# Mutating a nanobody against a helical site on a Required for excision 1-B domain protein

A histidine stands out on the helices of this site, a polar ring among phenylalanines, tyrosines and aliphatic side chains. The target is the Required for excision 1-B domain containing protein from Neopterygii, possibly a single domain of it, and the binder is a 125-residue nanobody. Every structure and every verdict on binding here comes from computation, and none from measurement.

Target sequence: MMVPTDSKSLIQRFYHLQSERLETYRLFEEGHEAYLRTGPHYDFDHYRQLVHEITQAFCGISKEVLEIKGRLHHEFDRPDLSEHIEKLQSKEKEKLELTARLQLARQQAQDHPEDEDWQEKIQEIKHEIIKNKEALSEIMQDFKYDSEECD

Starting nanobody: QVQLVESGGGLVQAGGSLRLSCAASGRTSSLKVMGWFRQAPGKEREFVAAIEWSGDSTYYADSVKGRFTISRDNAKNTVYLQMNSLKPEDTAVYYCAADEEASILAFDRRFYKYWGQGTQVTVSS

Modelled complex:
Amino acid sequence: MMVPTDSKSLIQRFYHLQSERLETYRLFEEGHEAYLRTGPHYDFDHYRQLVHEITQAFCGISKEVLEIKGRLHHEFDRPDLSEHIEKLQSKEKEKLELTARLQLARQQAQDHPEDEDWQEKIQEIKHEIIKNKEALSEIMQDFKYDSEECD
Amino acid sequence: QVQLVESGGGLVQAGGSLRLSCAASGRTSSLKVMGWFRQAPGKEREFVAAIEWSGDSTYYADSVKGRFTISRDNAKNTVYLQMNSLKPEDTAVYYCAADEEASILAFDRRFYKYWGQGTQVTVSS
Repeated sequence: MMVPTDSKSLIQRFYHLQSERLETYRLFEEGHEAYLRTGPHYDFDHYRQLVHEITQAFCGISKEVLEIKGRLHHEFDRPDLSEHIEKLQSKEKEKLELTARLQLARQQAQDHPEDEDWQEKIQEIKHEIIKNKEALSEIMQDFKYDSEECD
Repeated sequence: QVQLVESGGGLVQAGGSLRLSCAASGRTSSLKVMGWFRQAPGKEREFVAAIEWSGDSTYYADSVKGRFTISRDNAKNTVYLQMNSLKPEDTAVYYCAADEEASILAFDRRFYKYWGQGTQVTVSS
């Protein structure tokens, strides 16, 4: 893996990592949908392996994003960009927790179709995910604006 | 093989505080996550909090955020749950859980291999 040597290269690597994060969410959701289709005799062993691989992917992305955050602050004197990444990581952690809770609620709703409480829970979590995505979008817009101002 | 032993449960008045401990013994070097679940009478066991053993990542149920704090003492292989501003709805048997792999599904009890026998927490009004 190439180690970036200037701030533009770091910023491009950061955008690439965000793209990898989106792809990882897509794979996580596709795998969970496949898992739900194995019900009522759920193939939990395959789902557990999926969760393990997804966990490793998110951890790897997060470590590298945090490294970029540190280098922008300390090597390139961009604490403004570093602060945006700090806010981003907090909201990405929240998004991951909401995604996991949604997956659990969807299985509960499938297992207990007469229990309307699980359908209500799903809608609450989806609403929180929308609010989270709006916050992420604002953070990324601020980051992009500030990174392009360095001229 | 890992054994988990909870302690610190008891009776406490609403608004009070209590600190639970979970000591791990056996092949504890393989553990990567420990956490707390609770079960009130007639309800399913629900997630409370978890902490990754080698990192600073913590996870909390919405119902306890801001009131409960999970922490660890690596030297003693022990996890603590500090419970503040306790409410009658916190009354439950609290179970310690652990696993050899960290998971983004820390809220899901099915990803925890090891379990303690539980400690009763009763919050009186």

Numbering runs sequentially along each chain, without an antibody scheme. CDR3 makes most of the starting interface, joined by CDR2 and a salt bridge from framework Asp62 to target Arg101. Each variant is built on and compared with the incumbent, the best design so far.

## Ser57→Asp

Binder Ser57, in CDR2, has no steady contact with the target. One would expect the Asp variant to bind about as tightly as the incumbent. The carboxylate finds no partner either, which probably explains why the added charge goes unnoticed. Ser57 stays.

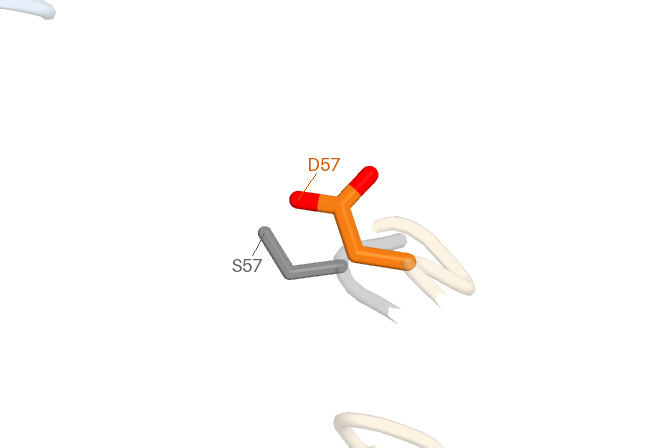
Ser57→Asp, with the old side chain gray and the new one orange; target residues, blue in these close-ups, are too distant to be drawn here. Each close-up shows one of several predicted models, with close polar atoms joined by dashes; the text goes by what most predictions agree on, which may be fewer bonds.

## Glu101→Gly

Binder Glu101, in CDR3, lies against target His52 and hydrogen-bonds to it. With Gly in place, the binder matches the incumbent in the prediction. Glycine only grazes the histidine, so the hydrogen bond seems dispensable, perhaps because water serves both partners nearly as well. Glu101 is retained.

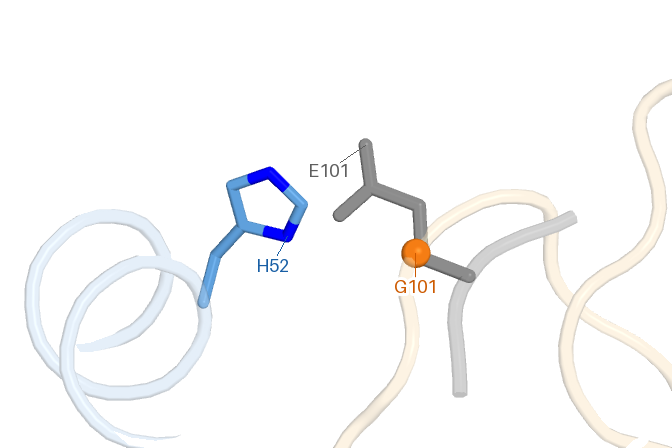
Glu101→Gly beside target His52.

## Asp108→Val

Binder Asp108, in CDR3, rests against target Leu104. Introducing Val is predicted to lower binding sharply. Valine still meets Leu104, and would seem the more natural partner for it, so the contacts do not explain the loss. Aspartate may support a loop conformation that a β-branched residue disfavors. The mutation is dropped.

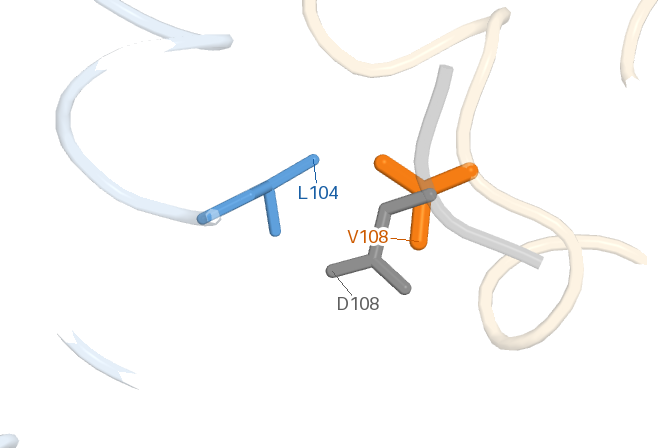
Asp108→Val beside target Leu104.

## Phe107→Ile

Binder Phe107, in CDR3, covers target Glu97, Ala100, Arg101 and Leu104. With Ile in place, predicted binding rises. Isoleucine keeps Ala100, Arg101 and Leu104 but leaves Glu97, while binder Asp62 gains a salt bridge to target Lys121. A smaller aliphatic side chain may fit this stretch of helix better than a ring pressed toward a carboxylate. This variant becomes the incumbent.

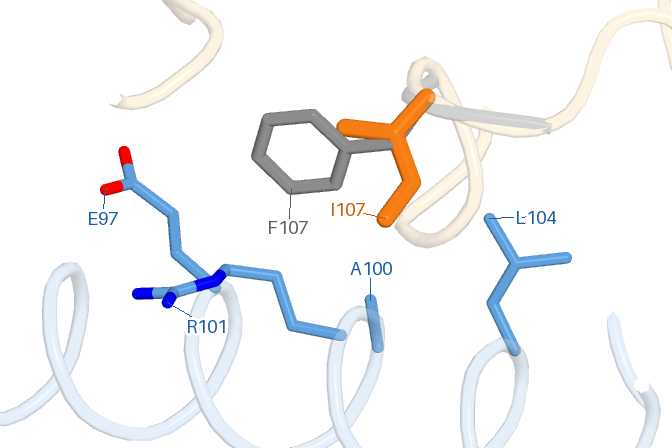
Phe107→Ile with target Glu97, Ala100, Arg101 and Leu104.

## Leu105→Met

Binder Leu105, in CDR3, contacts target Tyr47, Val51 and Ala100. Swapped into the incumbent, Met boosts modelled binding. It keeps Val51 and Ala100 and trades Tyr47 for Phe28, plausibly because its long, flexible chain can reach that ring.

Elsewhere, binder Asp108 settles against target Leu104 and binder Arg110 gains a hydrogen bond to target Gln107, while the bridge to target Lys121 disappears. Met105 joins Ile107 in the new incumbent.

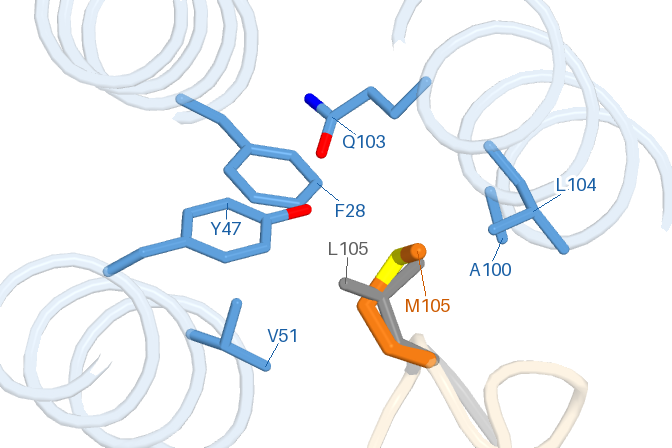
Leu105→Met among target Phe28, Tyr47, Val51, Ala100, Gln103 and Leu104.

## Asp108→Pro

Binder Asp108 lies against target Leu104 in this incumbent too. Taken on its own, Pro appears to strongly disfavor predicted binding. The variant yields no reliable pose, so its contacts cannot be read. Like valine, proline removes the carboxylate and restricts the backbone, and either change could unsettle CDR3. Asp108 remains.

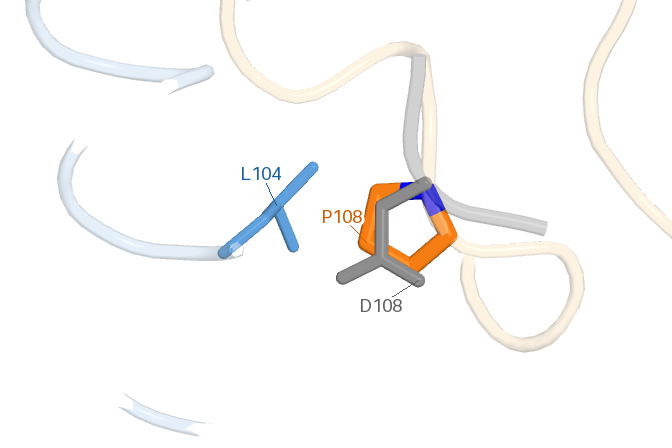
Asp108→Pro with target Leu104.

## Ser29→Phe

Binder Ser29, in CDR1, makes no lasting contact with the target. The Phe variant would be expected to bind about as well as the incumbent. Even this large ring engages nothing, so the position probably lies outside the interface. Ser29 is kept.

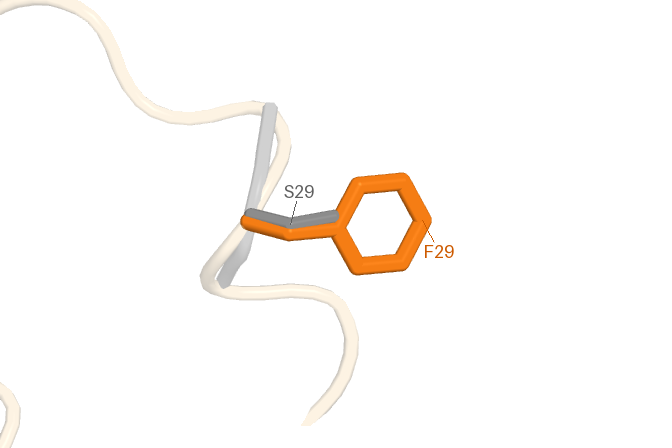
Ser29→Phe, with no target residue near enough to draw.

## Ser103→Asn

Binder Ser103, in CDR3, brushes target Val51 and Thr55. With Asn in place, the binder is predicted to perform on a par with the incumbent. Asparagine sits more fully against both residues, but the cost of shielding its amide from water may offset the closer fit. The incumbent is unchanged.

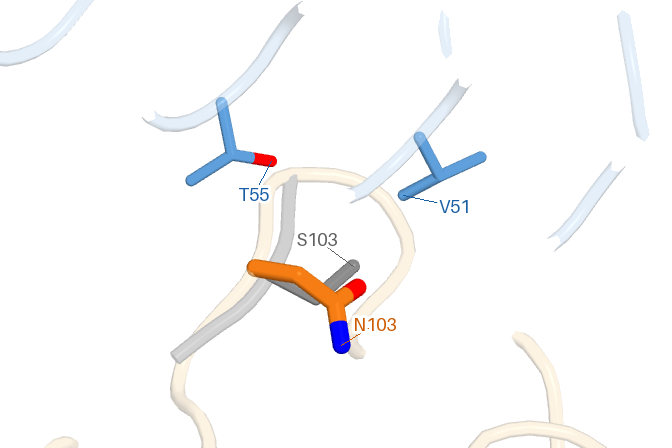
Ser103→Asn beside target Val51 and Thr55.

## Phe111→Gly

Binder Phe111, in CDR3, nestles among target Phe44, Tyr47, Arg48 and Val51. Introducing Gly lowers computed binding by a wide margin. Only a faint touch on Arg48 survives, and binder Ile104 loses its hold on target Thr55 and Phe58, including its backbone hydrogen bond. The salt bridge from binder Asp62 to target Lys121 returns without rescuing the design.

The ring likely both buries a hydrophobic patch and positions the rest of the loop. Phe111 stays.

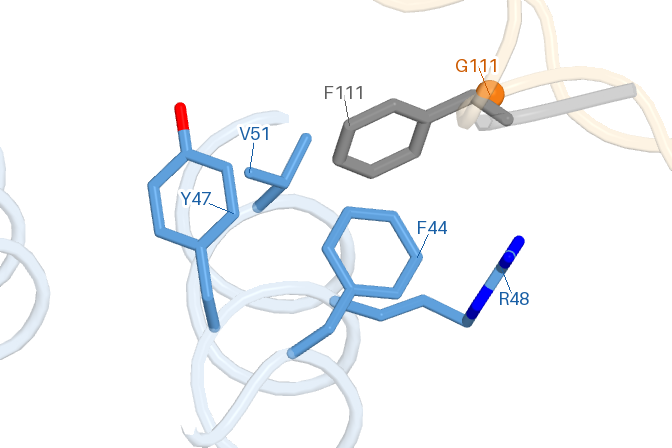
Phe111→Gly among target Phe44, Tyr47, Arg48 and Val51.

## Arg110→Thr

Binder Arg110, in CDR3, hydrogen-bonds to target Tyr35 and Gln107 and lies along Phe44 and Gln107. With Thr in place, predicted binding falls. Threonine keeps only Phe44, and is presumably too short to reach the polar partners of the guanidinium group. The variant is set aside.

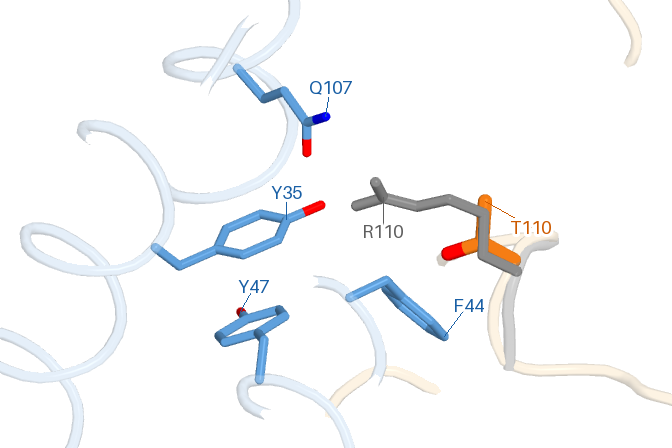
Arg110→Thr with target Tyr35, Phe44, Tyr47 and Gln107.

## Ser57→Thr

Binder Ser57 is still free of steady target contact. Swapped into the incumbent, Thr does not appreciably alter modelled binding. It just reaches target Lys93, apparently too lightly to matter. As with aspartate, this CDR2 position seems indifferent, and serine is retained.

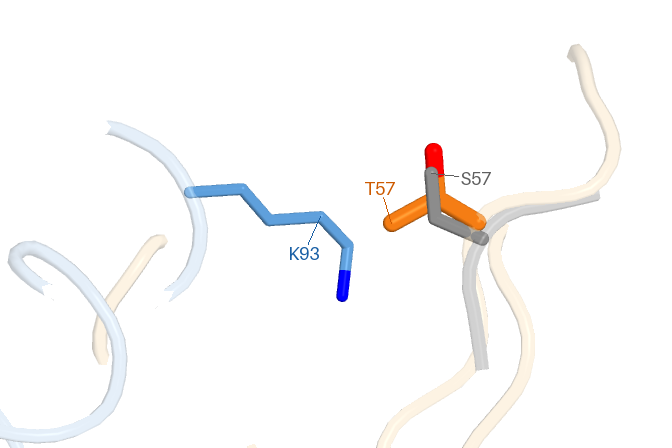
Ser57→Thr near target Lys93.

## Arg110→Trp

Binder Arg110 links target Tyr35, Phe44 and Gln107. Taken on its own, Trp appears highly unfavorable to predicted binding. No dependable pose emerges, so any explanation is tentative. Alongside the threonine result, this suggests that size alone cannot replace a long, flexible chain tipped with hydrogen-bond donors. Arg110 is kept.

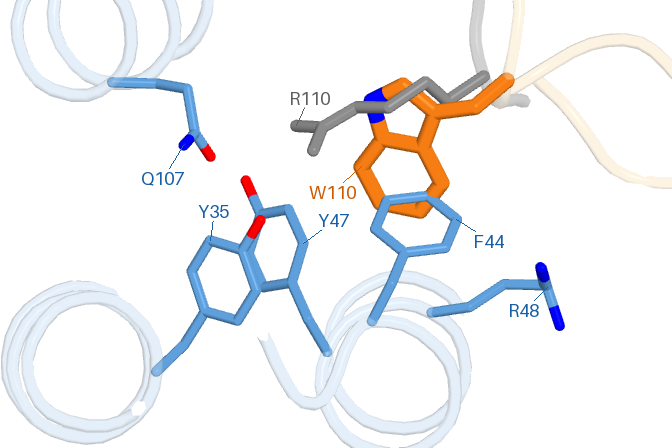
Arg110→Trp, overlaid on the incumbent's pose, with target Tyr35, Phe44, Tyr47, Arg48 and Gln107.

## Ala102→Asn

Binder Ala102, in CDR3, skims target Thr55. One would expect the Asn variant to bind the target about as tightly as the incumbent does. Asparagine is just as marginal against Thr55, probably pointing toward solvent. Binder framework Glu44 gains a hydrogen bond to target His112 and binder Glu101 moves against target His52, with no evident net benefit. Ala102 stays.

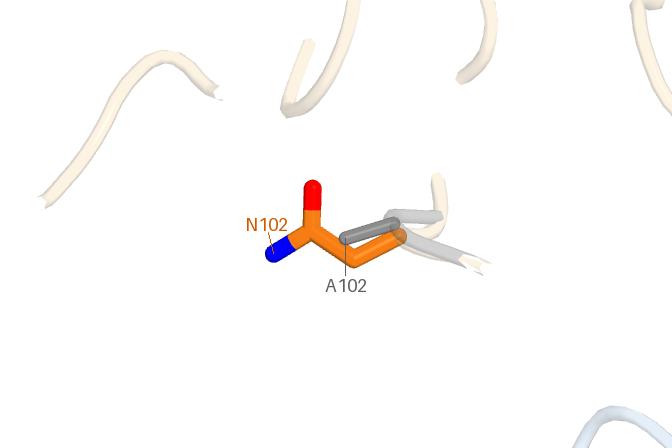
Ala102→Asn, with no target residue close enough to be shown.

## Met105→Val

Binder Met105 contacts target Phe28, Val51 and Ala100. With Val in place, the binder is predicted to underperform the incumbent. Valine holds Val51 and Ala100 but falls short of Phe28. Leucine also misses that ring, which supports the inference that reach is methionine's advantage. Met105 remains.

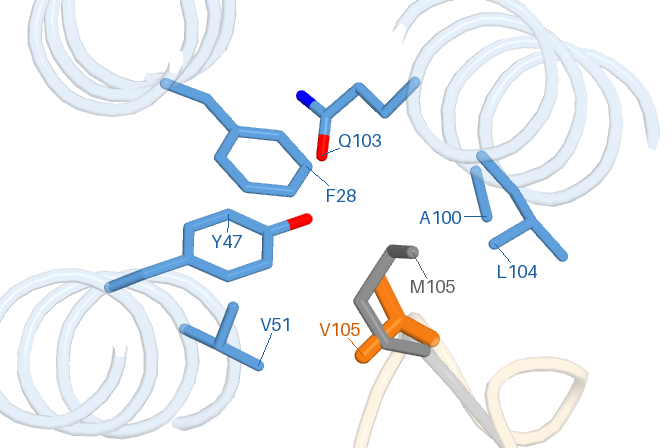
Met105→Val among target Phe28, Tyr47, Val51, Ala100, Gln103 and Leu104.

## Ile107→Leu

Binder Ile107 sits against target Ala100, Arg101 and Leu104. Introducing Leu should, by the prediction, leave binding intact. Leucine meets the same residues, so aliphatic character and size seem to matter more here than the branching point. Binder Asp108 slips off target Leu104 at no apparent cost, hinting that this contact is not what makes the aspartate valuable. Ile107 is retained.

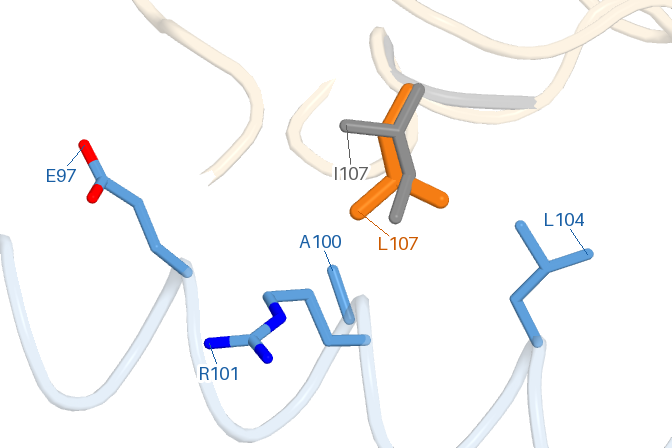
Ile107→Leu with target Glu97, Ala100, Arg101 and Leu104.

## Glu101→Leu

Binder Glu101 hydrogen-bonds to target His52. With Leu in place, computed binding falls. Leucine leans on the histidine without bonding to it, binder Met105 picks up target Gln103, and binder Ile104 loses target Ile54.

Glycine gives up the same hydrogen bond without penalty in the starting design, so that loss is an unlikely sole cause. A bulky hydrophobe at this polar spot may instead nudge the loop out of position. Glu101 stays.

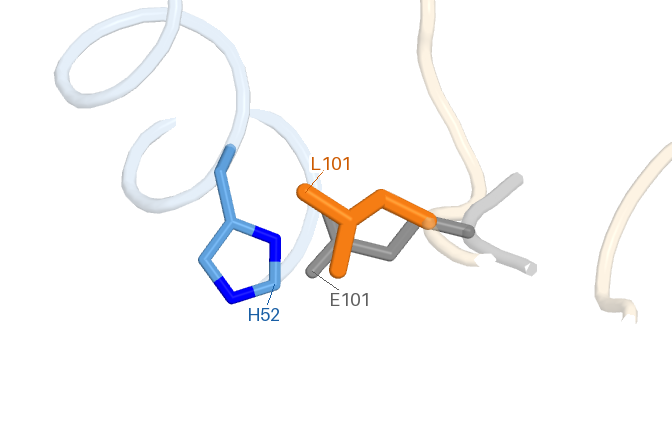
Glu101→Leu beside target His52.

## Ile104→Thr

Binder Ile104, in CDR3, contacts target Phe28, Ile54, Thr55 and Phe58, and its backbone hydrogen-bonds to Thr55. Swapped into the incumbent, Thr leaves predicted binding essentially unaltered. It keeps Phe28, Thr55 and the backbone bond, gives up Ile54 and Phe58, and adds a side-chain hydrogen bond to Thr55 that may repay the lost packing. Binder Asp108 again parts from target Leu104. Ile104 is kept.

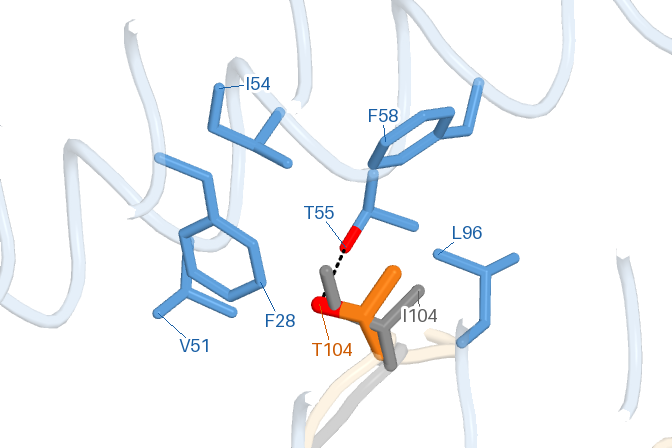
Ile104→Thr among target Phe28, Val51, Ile54, Thr55, Phe58 and Leu96.

## The resulting design

The best design overall carries Phe107→Ile and Leu105→Met. It is predicted to bind far better than the starting nanobody, with a confidently modelled interface.

Final nanobody: QVQLVESGGGLVQAGGSLRLSCAASGRTSSLKVMGWFRQAPGKEREFVAAIEWSGDSTYYADSVKGRFTISRDNAKNTVYLQMNSLKPEDTAVYYCAADEEASIMAIDRRFYKYWGQGTQVTVSS

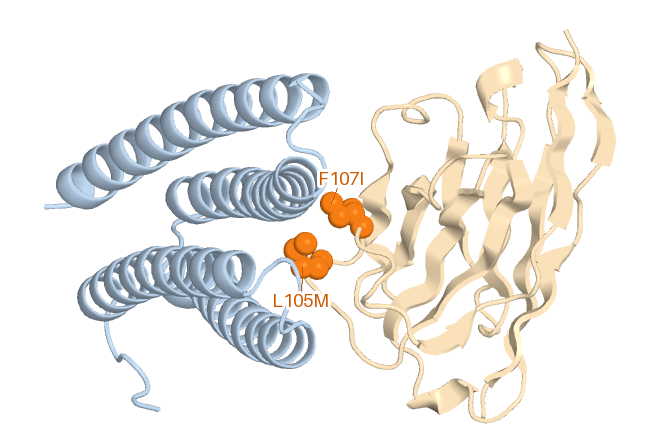
The final complex, with the target pale blue, the binder pale orange and the side chains that differ from the start as orange spheres.

## What this target wants from a binder

The predictions favor a CDR3 that lays well-fitted hydrophobic side chains across the helices. Binder position 111 wants a substantial side chain, here phenylalanine, against target Phe44, Tyr47, Arg48 and Val51. Position 105 does best with methionine, long enough to reach target Phe28. Position 107 prefers isoleucine or leucine to phenylalanine over target Ala100, Arg101 and Leu104. Position 104 accepts isoleucine or threonine, both preserving the backbone hydrogen bond to target Thr55.

Among polar residues, the predictions favor keeping binder Arg110 for target Tyr35 and Gln107, and binder Asp108, possibly for the shape of the loop. Outside CDR3, binder Tyr59 on target Glu97 and the bridge from binder Asp62 to target Arg101 persist, though neither is tested by mutation.

The changes to avoid, by these predictions, are valine or proline at binder position 108, threonine or tryptophan at 110, glycine at 111, valine at 105 and leucine at 101. The substitutions tried at binder positions 29, 57, 102 and 103 are tolerated but bring no predicted gain.